The binder, a nanobody, covered a patch on a bacterial SinR family protein where two helical stretches, the end of a strand and the adjoining loops presented aromatic side chains among polar and acidic ones. All structures and outcomes described here were computed, not measured.

Target sequence: MATYMVGYDLNKKGQSYTDLIKALEGFDVWWHCLDSTWLVNSNSKAIDIVNYLAQFIDSNDELLVIEIPVGAGAAWIGFDKPCSDWLKNNL

Starting nanobody: EVQLVESGGGLVQPGGSLTLSCAASGFTFSDADMAWYRQAPGKKRELVAYIFYNDDKIYMKSVKGRFTISRDNAKNSVYLQMNSLRAEDTAVYYCAAYVPSEPRDYWGQGTLVTVSS

Computed backbone of the complex, before any changes:
Amino acid sequence: MATYMVGYDLNKKGQSYTDLIKALEGFDVWWHCLDSTWLVNSNSKAIDIVNYLAQFIDSNDELLVIEIPVGAGAAWIGFDKPCSDWLKNNL
Amino acid sequence: EVQLVESGGGLVQPGGSLTLSCAASGFTFSDADMAWYRQAPGKKRELVAYIFYNDDKIYMKSVKGRFTISRDNAKNSVYLQMNSLRAEDTAVYYCAAYVPSEPRDYWGQGTLVTVSS
């Protein structure tokens, strides 16, 4: 089980955004407290997660999935308590 | 030639159960991700559950806790166990395959599930 950061730029509004959100919410554990950045937990590799999510975006959209190593340093400001607590408990 | 053949659809009462099966051929099944989608009349086709080649699983919120996706690489088959069925689960269910080295998805013909009294 690893934690992944998922970032995207969607160049077309509407249906693609809704489909991608639903797909990201399909992960058992997820965090979405930034507009276009999620954290998700998965047993799959980054390339597998990218391929899964790619089916829910258009060809002119951008998508990045990067593994966050165990013990990586993290810092944040400006989040409300639920968002901040998640980061404390999962990073 | 890639083939996906769904079976197990039918008429069932609310609260009932069904098991859908999808038999696959024409590609290396153990390398592929598999999924179940559904399409209700007048609605867009939507993902239901997704299973990675490594057996990791994703469920849409509407079915989580009620549906279970599984795969049997020895039988080249993917399954969807549907429990606690509701009227809103009525749809044609499609099996899909995503083969790593190929630029396109593969789809079955669909099997109809009707949940009605």

Numbering runs sequentially along each chain, without an antibody scheme. At the start, the binder's CDR2 loop lay over target Y52 and reached target S42, N43, S44 and D48, with further contacts from the framework and CDR3. Each round edited the incumbent, the best design up to that point.

## Round 1: D56E

Binder D56 hydrogen-bonded to target S42, S44 and the backbone of N43. The D56E variant was predicted to be the stronger binder and became the incumbent. E56 kept those bonds, added one to the backbone of target S44 and settled against S42 and N43, while binder N54 gained a bond to target S44. The extra methylene probably let the carboxylate sit deeper in this loop.

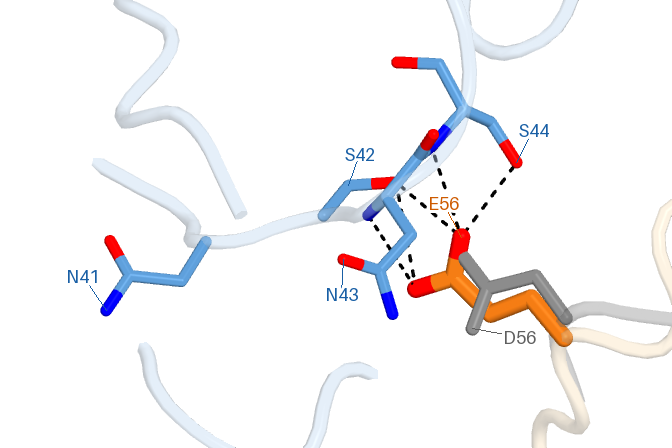
D56E, with the old side chain gray, the new one orange and target N41, S42, N43 and S44 blue. Each close-up shows one of several predicted models, with close polar atoms joined by dashes; a bond that most other predictions lack is treated as absent in the text.

## Round 2: Y53F and Y59R

Binder Y53 lay against target D48, and binder Y59 grazed target G26. The prediction was that Y53F with Y59R left binding about unchanged, so the incumbent stayed. F53 still rested on target D48. R59 brushed target G26 and D28, and binder K64 lost its salt bridge to the latter. The edits may have been individually neutral or may have offset each other.

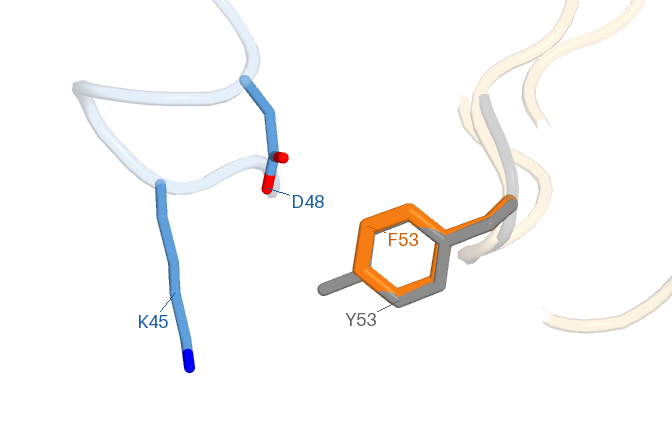
Y53F beside target K45 and D48.

## Round 3: D55G and D105T

Neither binder D55, in CDR2, nor D105, in CDR3, touched the target consistently. Taken together, D55G and D105T were predicted to tighten binding, and both were carried forward. The new residues made no lasting contact either, so contacts did not explain the gain. Shedding negative charge near an acidic surface might have helped, but neither edit was tested alone.

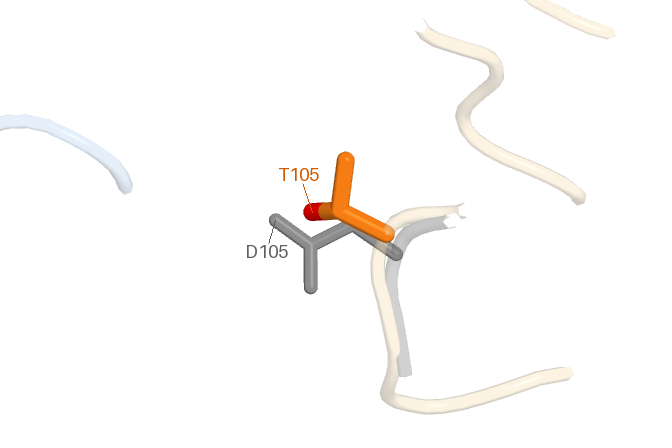
D105T, with no target residue near enough to be drawn.

## Round 4: Y50F

Binder Y50 leaned on target Y52. Following Y50F, predicted binding was reduced, and the edit was dropped. F50 still met target Y52, so the contacts offered no clear cause. Since only the hydroxyl had been removed, that group probably contributed something beyond the packing of the ring.

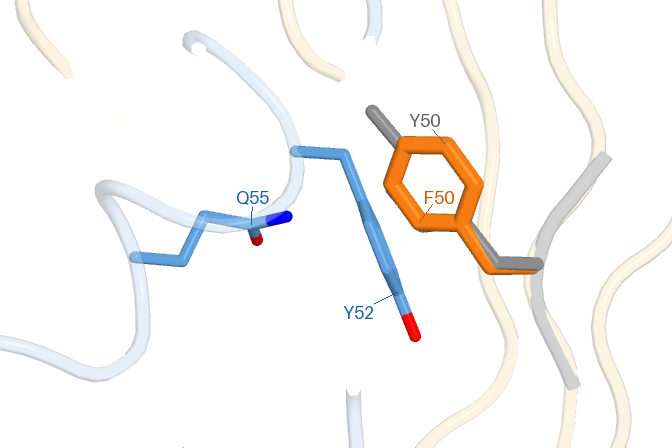
Y50F beside target Y52 and Q55.

## Round 5: Y53E

Binder Y53 rested on target D48 and hydrogen-bonded to it. Modelling estimated that Y53E diminished binding, and tyrosine was retained. E53 placed a carboxylate close to that of target D48, probably exchanging a favorable contact for repulsion.

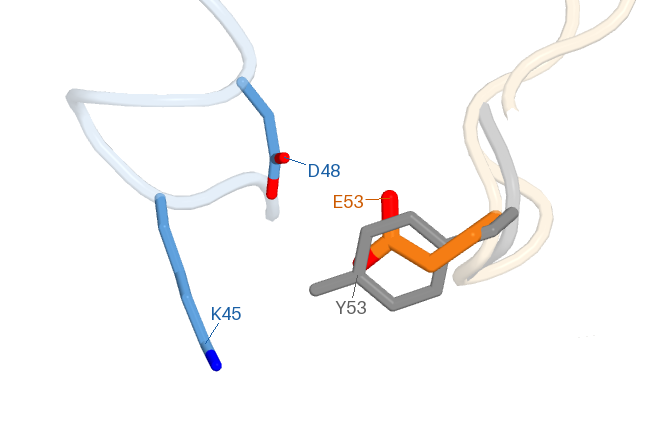
Y53E near target K45 and D48.

## Round 6: Y50D and Y53R

Binder Y50 contacted target Y52, and binder Y53 bonded to target D48. Against Y50D with Y53R, the predicted advantage went to the incumbent. D50 still touched target Y52, and R53 formed a salt bridge with target D48. Binder F52 gained contact with target I49, while binder Y98 reached target N51 but lost its bond to Q55. The bridge apparently could not make up for replacing both rings.

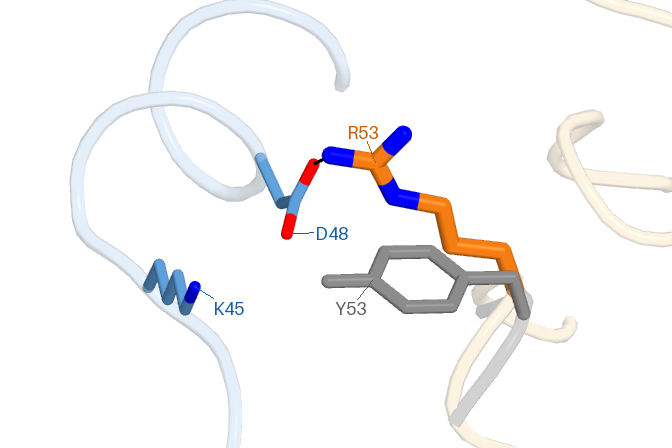
Y53R near target K45 and D48.

## Round 7: E56Q and Y98Q

Binder E56 bonded to the target's S42 to S44 segment, and binder Y98 to target Q55. The variant carrying E56Q and Y98Q was computed to be the weaker binder and was set aside. Q56 preserved the hydrogen bonds but no longer pressed against target N43, and Q98 touched target Q55 without bonding. Losing the charge, the ring or both could have been responsible.

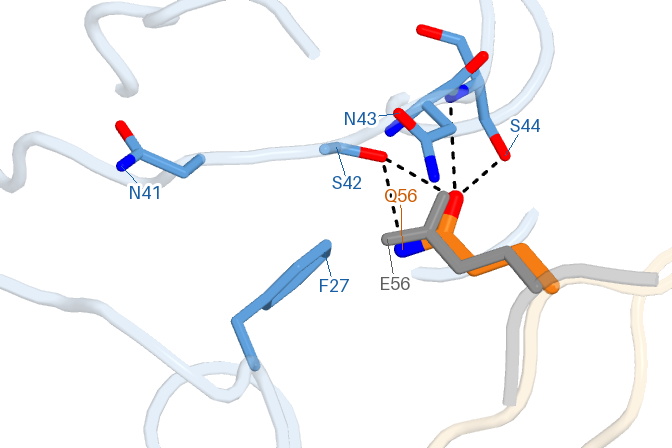
E56Q among target F27, N41, S42, N43 and S44.

## Round 8: Y50L

The ring of binder Y50 sat against target Y52. Y50L was predicted to weaken binding greatly and was not kept. L50 remained in contact with target Y52, suggesting that hydrophobic contact alone was insufficient. Leucine has neither the flat face nor the polar tip of tyrosine.

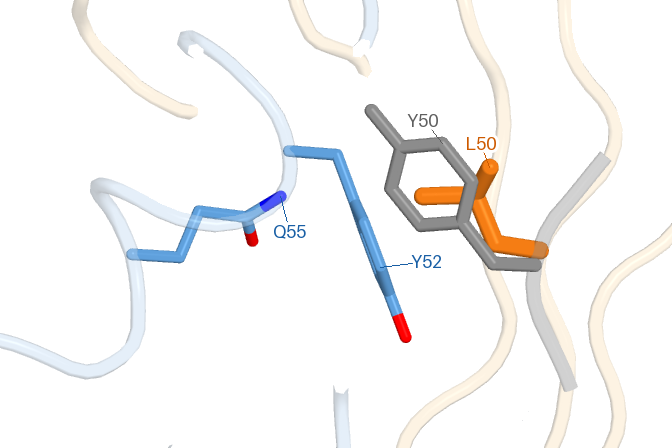
Y50L beside target Y52 and Q55.

## Round 9: E56Y and Y59L

Binder E56 engaged target S42, N43 and S44, while binder Y59 skimmed target G26. With E56Y and Y59L, the variant was expected to bind far less tightly than the incumbent, which stayed. Y56 lay against target F27, S42 and N43 and bonded to the N41 backbone, but the glutamate's bonds were gone, a likely cause of the decline. L59 still skimmed target G26. Binder N54 lost its bond to target S44, and binder K64 traded its bridge with target D28 for a bond to the G26 backbone.

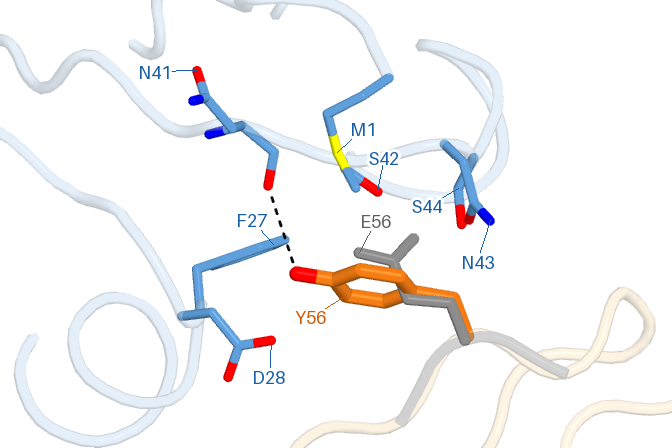
E56Y with nearby target residues, including F27, N41, S42, N43 and S44.

## Round 10: N54Q and P103D

Binder N54 bonded to target S44 and the N43 backbone, while binder P103 had no persistent contact. Following N54Q and P103D, modelled binding was enhanced, and the variant became the incumbent. Q54 gave up the backbone bond but both bonded to and rested on target S44. D103 found no stable partner. The hydrogen bonding to target Q55 passed from binder Y37 and Y98 to binder Y50, and Y98 came to lie against target N51. This rearrangement may have helped, though neither edit could be credited separately.

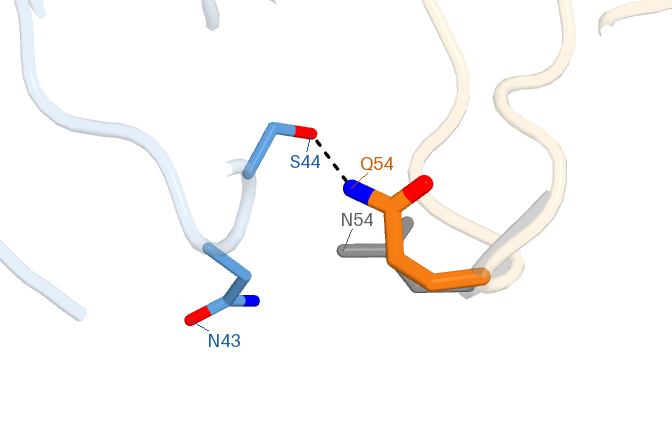
N54Q beside target N43 and S44.

## Round 11: E56L and I58L

Binder E56 bonded to target S42 through S44, and binder I58 nestled against target G26, F27 and Y52. Modelling estimated that E56L with I58L sharply diminished binding, and both were dropped. The variant could not be placed reliably on the target. Leucine's inability to make the glutamate's hydrogen bonds was a plausible cause, though I58L may also have contributed.

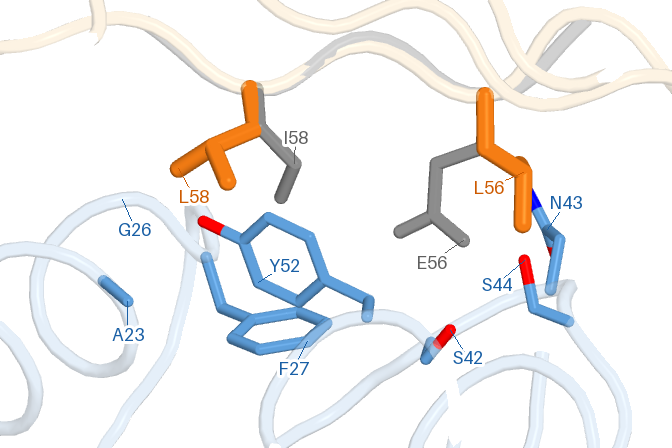
E56L and I58L laid onto the incumbent's pose, with target A23, G26, F27, S42, N43, S44 and Y52.

## Round 12: Y50N and Y59L

Binder Y50 now touched target Y52 and bonded to Q55, while binder Y59 grazed target G26. In predicted binding, the incumbent held the advantage over Y50N with Y59L. N50 still met target Y52 but lacked the bond to Q55, probably because asparagine was too short. L59 stayed in faint contact with target G26.

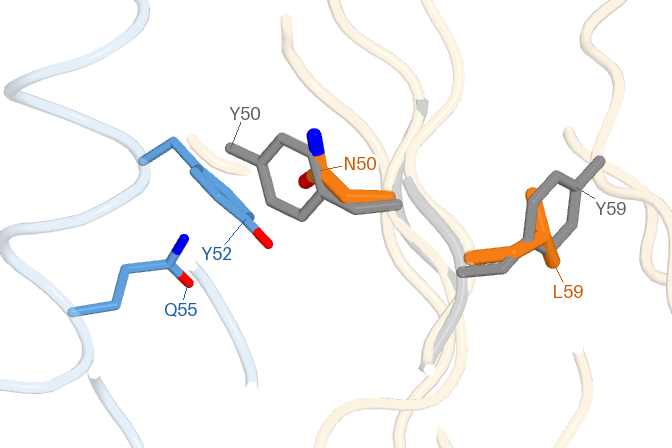
Y50N and Y59L, with target Y52 and Q55.

## Round 13: F52P and Y53H

Binder F52 covered target S44, D48 and Y52, and binder Y53 bonded to target D48. The F52P and Y53H variant was predicted to be much the weaker binder and was discarded. No dependable binding geometry emerged. Proline removed a broad aromatic surface and may have distorted CDR2, but its effect could not be separated from that of the histidine.

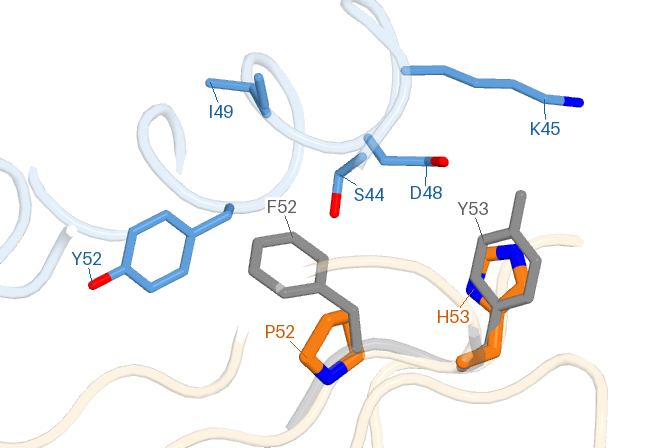
F52P and Y53H laid onto the incumbent's pose, with target S44, K45, D48, I49 and Y52.

## Round 14: Y50I and Q54R

Binder Y50 engaged target Y52 and Q55, and binder Q54 bonded to target S44. The prediction was that Y50I with Q54R weakened binding severely, so neither was kept. The modelled complex was too uncertain to yield contacts. The decline was consistent with earlier replacements of Y50, although the bulky arginine could have added to it.

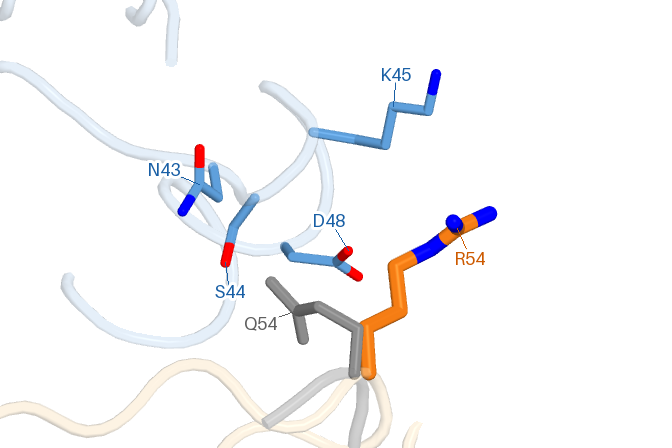
Q54R with target N43, S44, K45 and D48.

## Round 15: E56L and Y98F

Binder E56 held the target's S42 to S44 segment, and binder Y98 lay on target N51 and Q55. Together, E56L and Y98F were expected to make binding far looser, and the incumbent remained. Again the binder had no trustworthy placement. E56L, shared with round 11, was the likelier cause, though it was never tested alone.

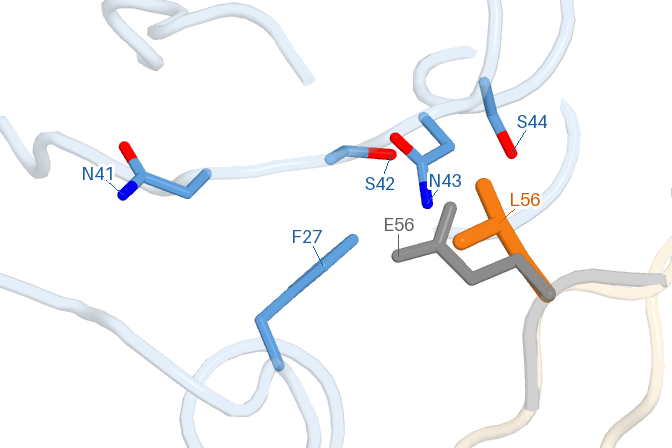
E56L laid onto the incumbent's pose, with target F27, N41, S42, N43 and S44.

## Round 16: Y50M and Y59R

Binder Y50 spanned target Y52 and Q55, while binder Y59 only brushed target G26. Following Y50M and Y59R, computed binding was greatly reduced, and the pair was dropped. M50 touched target Y52 without bonding to Q55. R59 took over the salt bridge to target D28 from binder K64, and binder F52 and Q54 no longer pressed on target S44. Swapping one bridge for another probably did little to offset those losses.

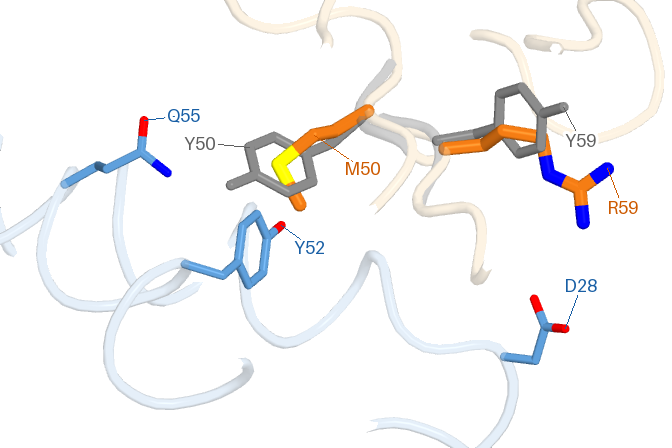
Y50M and Y59R, with target D28, Y52 and Q55.

## Round 17: Y50N and Y53R

Binder Y50 and Y53 hydrogen-bonded to target Q55 and D48, respectively. Modelling estimated that Y50N with Y53R greatly diminished binding, leaving the incumbent in place. N50 kept only the contact with target Y52, and binder Y37 resumed bonding to target Q55. R53 formed a salt bridge with target D48, but as in round 6, pairing charges seemed insufficient to replace both tyrosines.

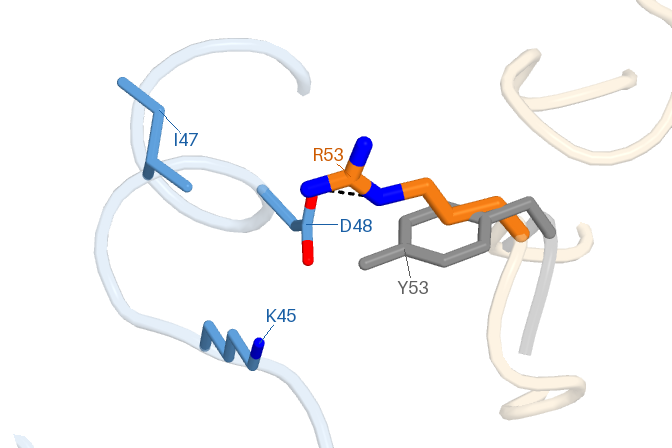
Y53R beside target K45, I47 and D48.

## Round 18: Y50N and Q54T

Binder Y50 contacted target Y52 and Q55, and binder Q54 both bonded to and rested on target S44. Against Y50N with Q54T, the incumbent kept a large predicted advantage. N50 touched target Y52 but again ceded the Q55 bond to binder Y37. T54 bonded to target S44, yet neither it nor binder F52 lay snugly against that serine. Shortening both side chains probably loosened the fit of CDR2.

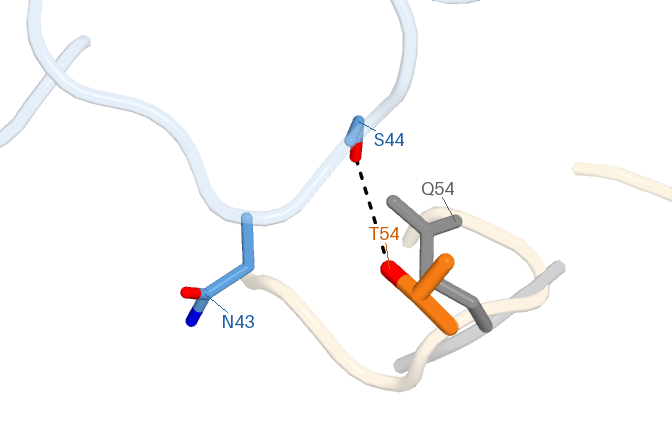
Q54T beside target N43 and S44.

## The final design

The best design was the incumbent from round 10, carrying N54Q, D55G, D56E, P103D and D105T. It was predicted to bind far better than the start, and its interface was modelled with confidence.

Final nanobody: EVQLVESGGGLVQPGGSLTLSCAASGFTFSDADMAWYRQAPGKKRELVAYIFYQGEKIYMKSVKGRFTISRDNAKNSVYLQMNSLRAEDTAVYYCAAYVPSEDRTYWGQGTLVTVSS

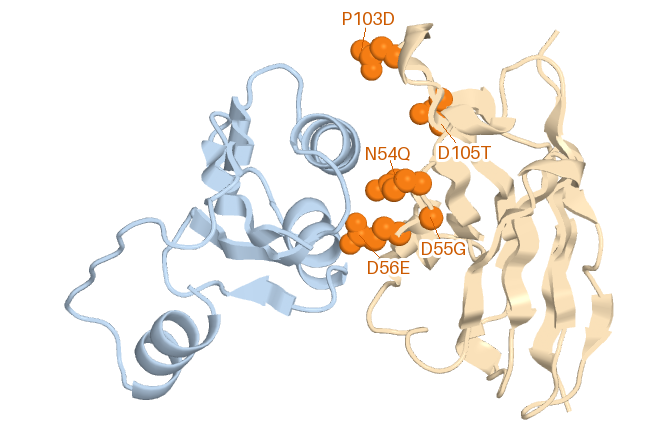
The whole final complex, with the target pale blue, the binder pale orange and side chains that differ from the start as orange spheres.

The predictions favored an interface carried by CDR2. Binder position 50 called for tyrosine, with its ring on target Y52 and its hydroxyl within reach of target Q55. Every variant that replaced it fared worse, even with phenylalanine. Position 56 did best with glutamate bonding into target S42 to S44. Binder F52 and I58 supplied hydrophobic contact around target Y52, though they were probed only in paired edits, and position 53 suited an aromatic ring against target D48.

Binder Q54, on target S44, was favored together with D103, as was G55 with T105. Around the edge, binder Y98 covered target N51 and Q55. The framework went unedited, with binder K44 and K64 pairing with target D19 and D28, binder L47 lying on target Y52 and F56, and binder M60 on target K22.

The predictions argued against replacing binder Y50 or facing target D48 with an acid at position 53. On the less direct evidence of paired edits, they also disfavored leucine or tyrosine at binder position 56, proline at 52, and giving up aromatic contacts in exchange for a salt bridge.